# A nanobody against a clostridial LpdD-like protein

The starting design was a 114-residue nanobody directed at an LpdD-like chaperone-like domain-containing protein from Clostridia. All structures and changes in binding described here were computed, not measured.

Target sequence: METDNFWEIKKKLTFTEICVEVRRLGDDYHILVSGGECPHIGCTVLAIPRPSLDGSGKMSSTASVLNVTGHKDEEVCRYLAEKVSAGKKTTVVCTGGIHMDGITKEQIAEIVEAMRIIAGEIVDK

Starting nanobody: QVQLVETGGGLVQPGGSLRLSCTASGFTFGRRFTTWYRQAPGKQRELVAVIDQRRGETNYTDSVRGRFTISRDNTKNMVYLQMNSLKPEDTAVYYCNVSSSNSWGQGTQVTVSS

Structure prediction before any mutation:
């Protein structure tokens, strides 16, 4: 069920389907990522907005990460949390993961591109 | 929808001061993360100052640190940018923005010239 405060984005890849559920809590966002062979919670990331430290005049974010499993789940959850936090200038939590045994470099590239598209959709909504 | 109106811009000599105001229609600033940006002709919009009310923090881009002060008056539902020791390179249209908003106001022009 989709509402103004809850919706999902699904992206079909050659080897799996990624589902990203987005829930608003006031101005803040909670994001759940699932996909792959065994849906699970592999990582939880909290991101808060911060001005970029390099003086570029851009908004960035700072993330705190709690890992349960390997680095790939962290990369997915961290990317979404950081990108949405910077774009929306608010607190974001992203949890979940994508589990795939024997994942190839090509499959990782598909996931990375899907995350970029999904992050953009959330920020632009 | 969130609508923001910036006022207080103008023409000022180098070394002068201006105070910009940001007012909101249809909502309160409350504890929202609030920012000032500026855009000079031919340049991308750049961050100037932020106020993070939840954490009680302010921060500034290096080029304005020590000269500009962001503040908020919750009783008047206003956000301000106090600009001191203005330089020609501060010439730009200044915009305020709040968390979760993709909308921009018209901005207020600041021109620093002899």
């Amino acid at each position: 069920m989709e509402t103004d405060n809850f919706w999902e984005i699904k992206k079909k890849l050659t080897f799996t389907e990624i589902c990203v559920e987005v829930r608003r809590l006031g101005d803040d966002y909670h994001i759940l990522v699932s996909g792959g062979e065994c849906p699970h919670i592999g990582c939880t990331v909290l991101a808060i907005p911060r001005p970029s430290l390099d003086g570029s005049g851009k908004m960035s974010s700072t993330a705190s990460v709690l890992n349960v499993t390997g680095h790939k789940d962290e990369e997915v959850c961290r990317y979404l949390a950081e990108k949405v936090s910077a774009g929306k200038k608010t607190t974001v939590v992203c949890t979940g993961g994508i589990h795939m045994d024997g994942i190839t470099k090509e499959q990782i590239a598909e996931i990375v591109e899907a995350m970029r598209i999904i992050a953009g959709e959330i920020v632009d909504k | 929808q969130v609508q923001l109106v910036e006022t207080g811009g103008g023409l000022v000599q180098p070394g002068g001061s201006l105070r910009l105001s940001c007012t909101a229609s249809g909502f309160t600033f409350g504890r929202r993360f609030t920012t000032w940006y500026r855009q000079a002709p031919g340049k991308q919009r750049e961050l100037v100052a932020v106020i993070d009310q939840r954490r009680g923090e302010t921060n500034y881009t290096d080029s304005v640190r020590g000269r500009f002060t962001i503040s908020r008056d919750n009783t008047k539902n206003m956000v301000y940018l106090q600009m001191n020791s203005l330089k020609p390179e501060d010439t730009a249209v200044y915009y305020c923005n709040v968390s979760s908003s993709n909308s921009w106001g018209q901005g207020t022009q600041v021109t620093v010239s002899s």

Residues are numbered sequentially along each chain, not by an antibody scheme. In the nanobody's CDR1, R32 formed a salt bridge with target D27, while F33 lay against target P49, M59 and K89. Framework residue L47 met target P51, G57 and M59. From CDR2, R54 and E57 paired with target D28 and R50, respectively, and CDR3 hydrogen-bonded to the backbone of target K88 and V123.

Each mutant carried one or two swaps in the nanobody and was compared with the working design, the best found up to that point.

## 1. N59E and S100G

With N59E in CDR2 and S100G in CDR3, the modelled interface deteriorated. N59 had rested on target P51, and S100 had shared a backbone hydrogen bond with target K88. The mutant had no reliable pose. A charge beside proline or a more flexible loop could have been responsible.

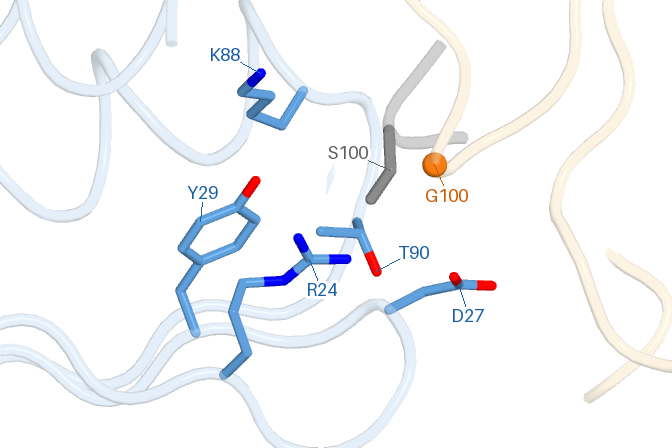
S100G near target D27, Y29 and K88, with the mutant laid onto the earlier pose (old side chain gray, new one orange, target residues blue). Only one of the repeated predictions is pictured each time, with dashes for its possible hydrogen bonds; the text counts only contacts that most of the models share.

## 2. N102L

The CDR3 swap N102L came out behind in the prediction. Asparagine had hydrogen-bonded to the backbone of target V123, which a leucine side chain cannot do, and the mutant could not be placed with confidence.

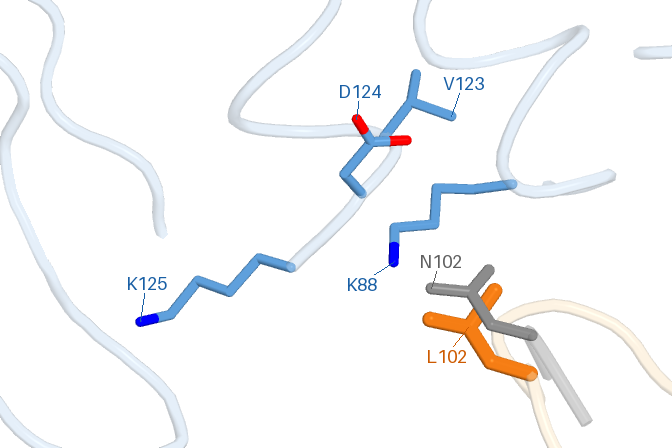
N102L beside target K88, V123, D124 and K125.

## 3. R54H and R55I

Combining R54H and R55I in CDR2 lowered predicted binding. R54 had made a salt bridge to target D28 and a hydrogen bond to target T91. R55 had leaned on target I48, close to the like charge of target R50. No dependable pose emerged, so losing the bridge may have outweighed any relief from repulsion.

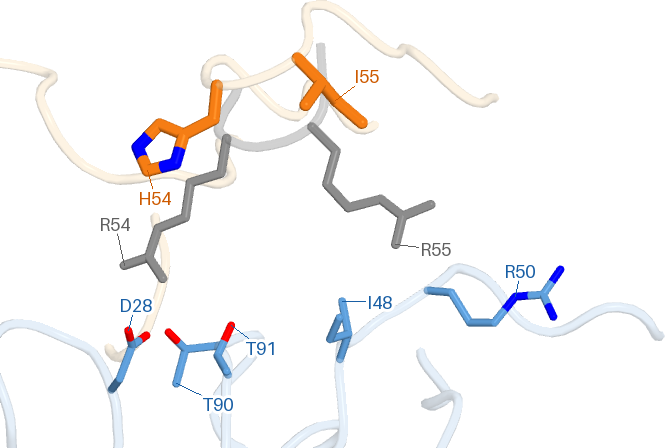
R54H and R55I with target D28, I48, R50 and T91.

## 4. N59W

The modelled interface improved with N59W, and this mutant became the working design. Both side chains contacted target P51, but tryptophan's broad aromatic face probably covered the proline ring better.

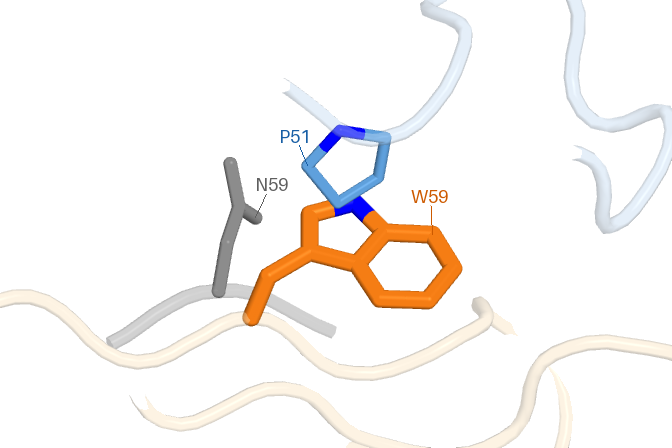
N59W next to target P51.

## 5. F33Y and R55L

F33Y together with R55L fell far behind in the prediction. F33 had sat among target P49, M59 and K89, and R55 against target I48, but the mutant's placement was uncertain. Tyrosine's hydroxyl may have suited that largely nonpolar patch poorly, although the two swaps could not be separated.

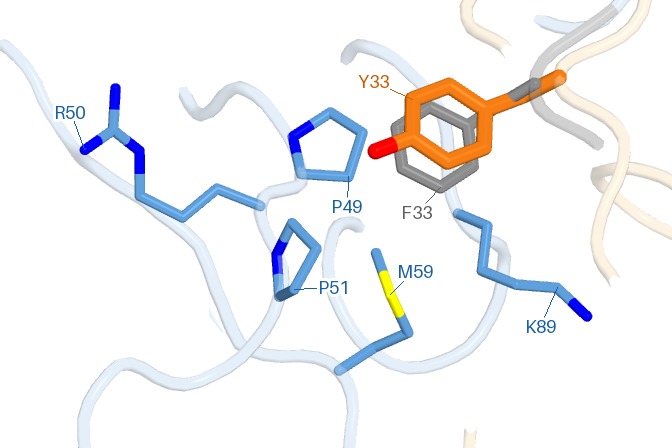
F33Y among target P49, P51, M59 and K89.

## 6. N102L

On the design carrying W59, N102L made the modelled interface deteriorate sharply. Here N102 had hydrogen-bonded to the backbone of target V123, D124 and K125. Leucine gave up those bonds, apparently without compensation, and no convincing pose remained.

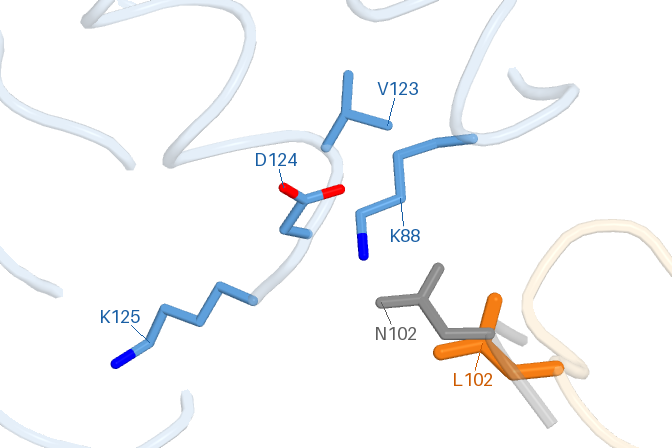
N102L alongside target V123, D124 and K125.

## 7. D52Y

Predicted binding dropped steeply with D52Y in CDR2. D52 had no persistent contact with the target and the mutant's pose was unresolved, so the contacts offered no explanation.

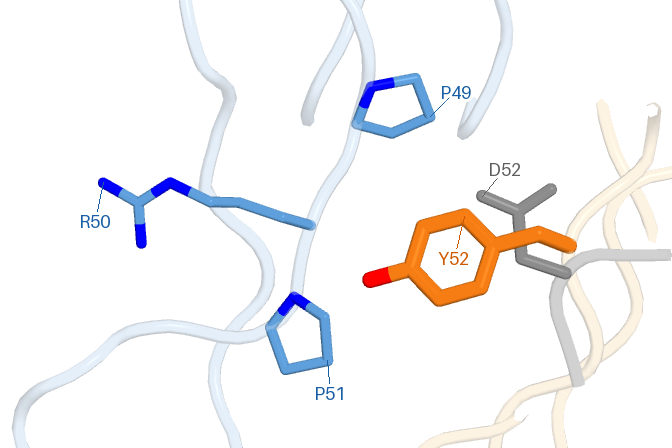
D52Y near target P49, R50 and P51.

## 8. F33L

F33L came out ahead in the prediction and was carried forward. Leucine kept the same partners as phenylalanine: target P49, M59 and K89. The smaller, more flexible hydrophobic side chain may simply have fitted among them better.

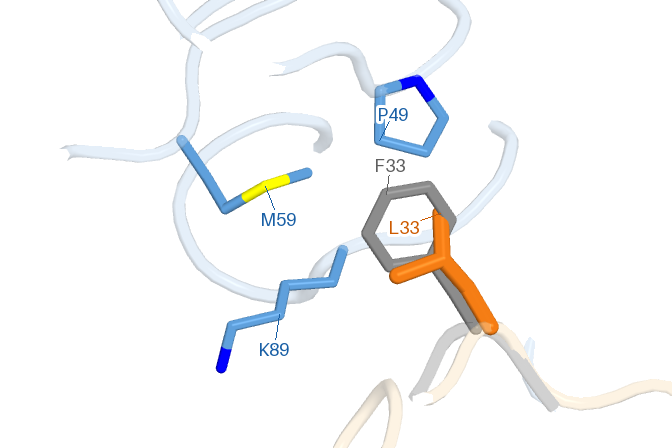
F33L with target P49, M59 and K89.

## 9. N102L

With L33 and W59 in place, N102L trailed the working design in the prediction. Asparagine's hydrogen bonds to the backbone of target V123 and D124 disappeared, while leucine only grazed target K125. Such light contact was probably a poor exchange.

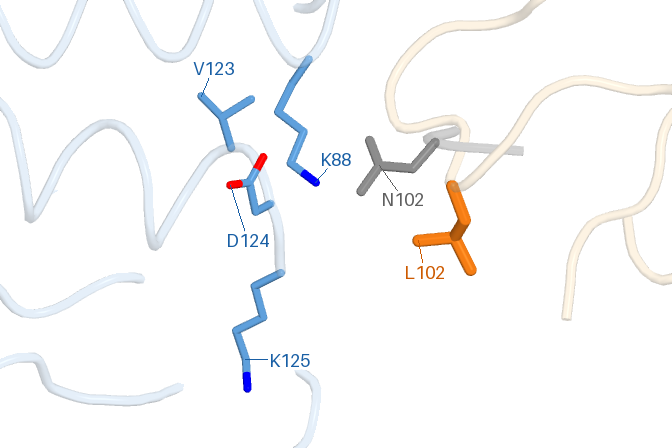
N102L near target V123, D124 and K125.

## 10. W59N

The reversion W59N set the modelled interface back. Asparagine still touched target P51, and nanobody S99 gained a contact with target T90, but this evidently did not replace the larger ring. The result agreed with mutant 4.

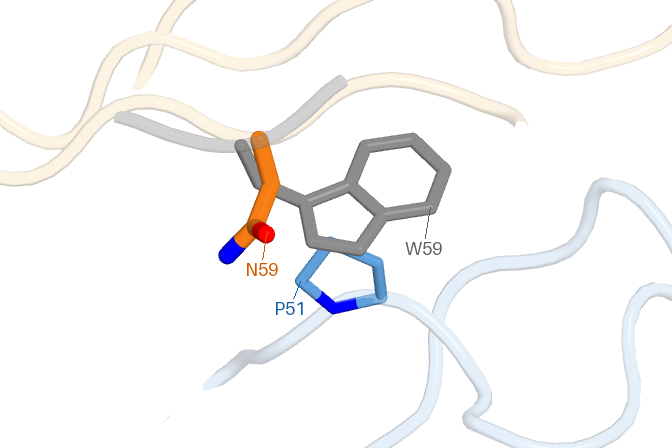
W59N beside target P51.

## 11. G30S and W59N

Pairing G30S in CDR1 with W59N put the mutant far behind in the prediction, without a trustworthy pose. The tryptophan on target P51 was lost again, whereas G30 had made no lasting target contact. The fall exceeded that for W59N alone, suggesting that serine added a cost in this setting, though the contacts did not show why.

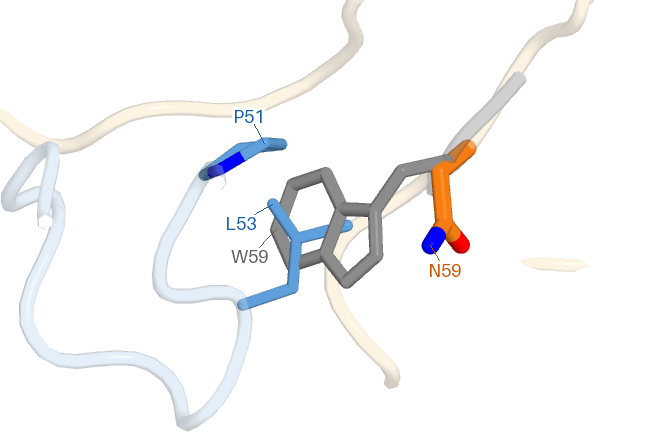
W59N with target P51 and L53.

## 12. R32E

The charge reversal R32E greatly weakened predicted binding. Arginine had lain against target D27 and formed a salt bridge with it. Glutamate would bring two negative charges together, a likely reason why the mutant found no clear pose.

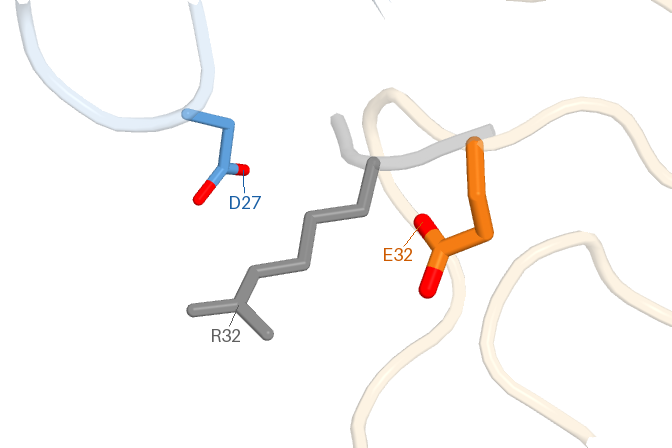
R32E beside target D27.

## 13. V98E and S100Y

The modelled interface deteriorated severely with V98E and S100Y in CDR3. V98 had only brushed target K89, while S100 had hydrogen-bonded to the backbone of target D27 and K88. The mutant's position was uncertain. Either the new charge or the bulky ring might have disturbed the loop.

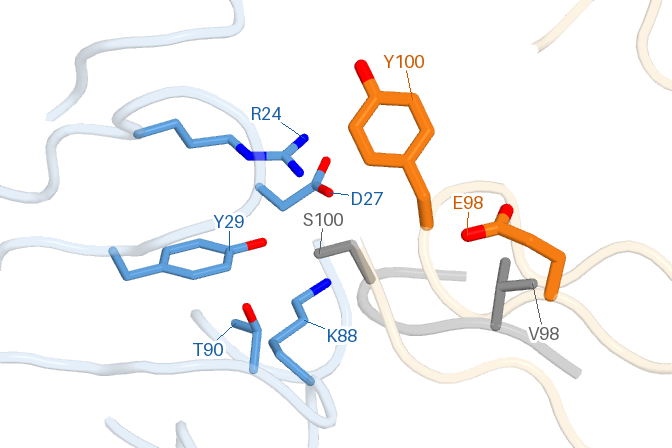
V98E and S100Y near target D27, Y29, K88 and T90.

## 14. L33D and W59V

L33D with W59V came out far behind in the prediction and lacked a credible pose. L33 had nestled against target P49, M59 and K89, and W59 against target P51. Charging one hydrophobic contact while shrinking the other plausibly undermined both, though their shares of the loss were unknown.

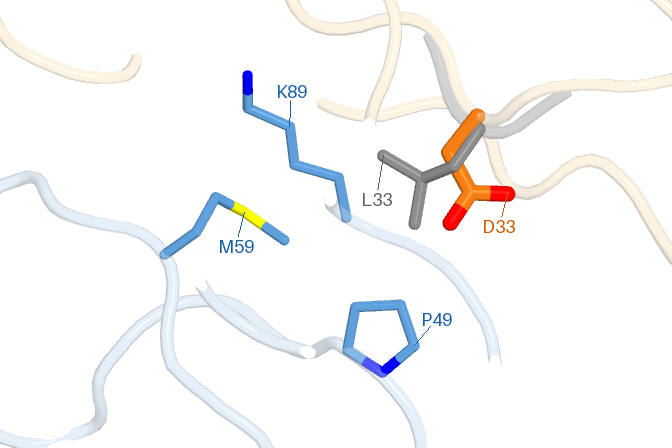
L33D near target P49, M59 and K89, with the mutant laid onto the earlier pose.

## 15. G30S and S100N

G30S and S100N together improved the modelled interface, and both entered the working design. Like glycine, S30 made no consistent target contact. N100 retained serine's hydrogen bonds to the backbone of target D27 and K88, and also packed against and hydrogen-bonded to target Y29. Nanobody S99 gained a hydrogen bond to the backbone of target K89. The longer reach of asparagine's amide offers a plausible explanation, but S100N was not tested alone.

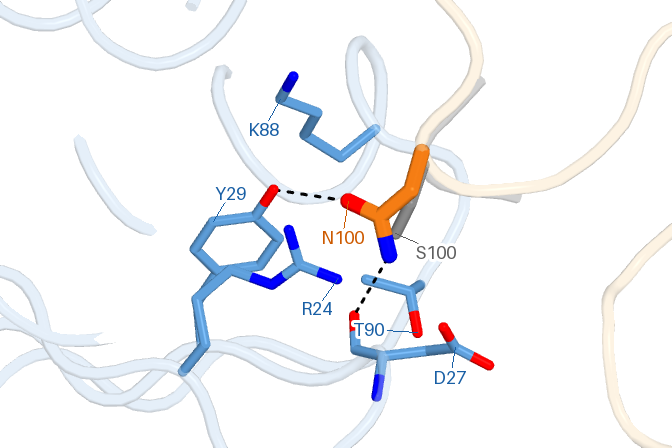
S100N with target D27, Y29 and K88.

## 16. T35D and N102L

The mutant with T35D in CDR1 and N102L came out ahead in the prediction and became the working design. T35 had by now only skimmed target M59 and K89, whereas D35 lay against that lysine and formed a salt bridge with it. L102 traded hydrogen bonds to the backbone of target V123, D124 and K125 for packing on the latter two. Nanobody V50 gained contact with target M59, and nanobody S99 stopped packing on target K89.

Because N102L alone had lost in earlier backgrounds, the salt bridge may have paid for it, or leucine may have sat better in this one. No mutant isolated T35D.

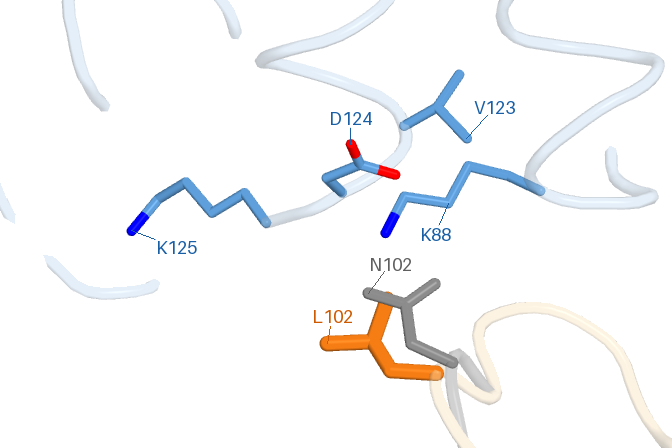
N102L against target V123, D124 and K125.

## 17. D52Y

On this working design, D52Y caused a large deterioration in the modelled interface. Unlike aspartate, tyrosine contacted target P49, R50 and P51. Nanobody S99 regained its packing on target K89, but nanobody R55 lost target I48. As in mutant 7, the ring may have disturbed CDR2, and the added contacts did not translate into better predicted binding.

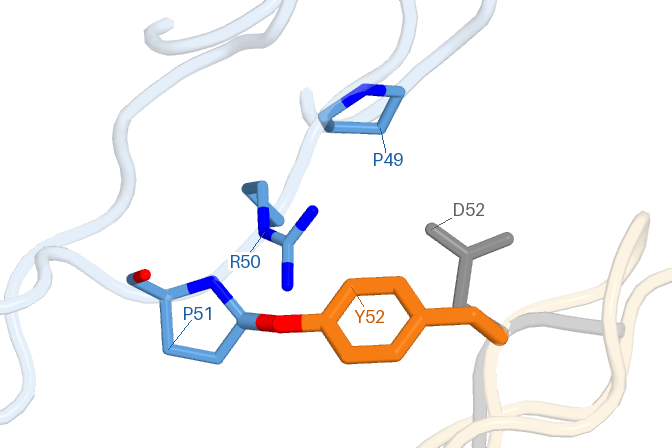
D52Y with target P49, R50 and P51, the old binder laid onto the new pose.

## What the target wants from a binder

The best design was mutant 16, carrying G30S, F33L, T35D, N59W, S100N and N102L. It had a confidently modelled interface and came out far ahead of the start in the prediction.

Final nanobody: QVQLVETGGGLVQPGGSLRLSCTASGFTFSRRLTDWYRQAPGKQRELVAVIDQRRGETWYTDSVRGRFTISRDNTKNMVYLQMNSLKPEDTAVYYCNVSNSLSWGQGTQVTVSS

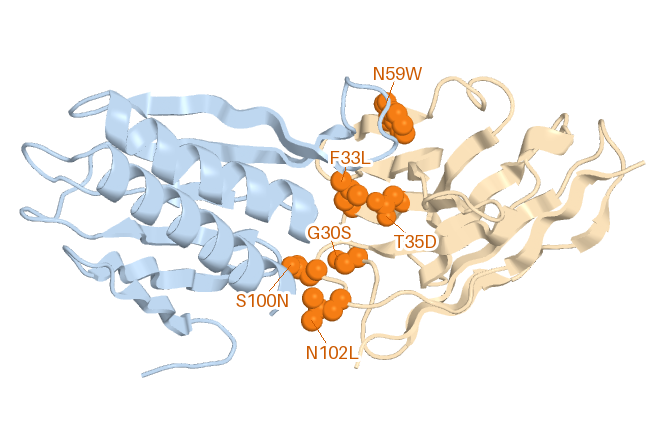
The whole final complex, with the target pale blue, the nanobody pale orange and side chains that differ from the start as orange spheres.

The predictions favored hydrophobic cover for the target's prolines and methionine: nanobody L33 on target P49, M59 and K89, and nanobody W59 on target P51, with L47 and V50 of the nanobody in support. They also favored complementary charges, with nanobody R32 facing target D27 and, on less direct evidence, nanobody R54 and D35 facing target D28 and K89, respectively. In CDR3, the preferred design had a small amide at position 100, reaching target Y29 while preserving the backbone bonds.

The predictions disfavored an acid at nanobody position 32, tyrosine at 52 and a return to asparagine at 59. Mutants with tyrosine or aspartate at 33, or glycine or tyrosine at 100, also fared badly, though always with a second swap. At 102, the predictions favored keeping the hydrogen-bonding asparagine, except when leucine arrived together with D35.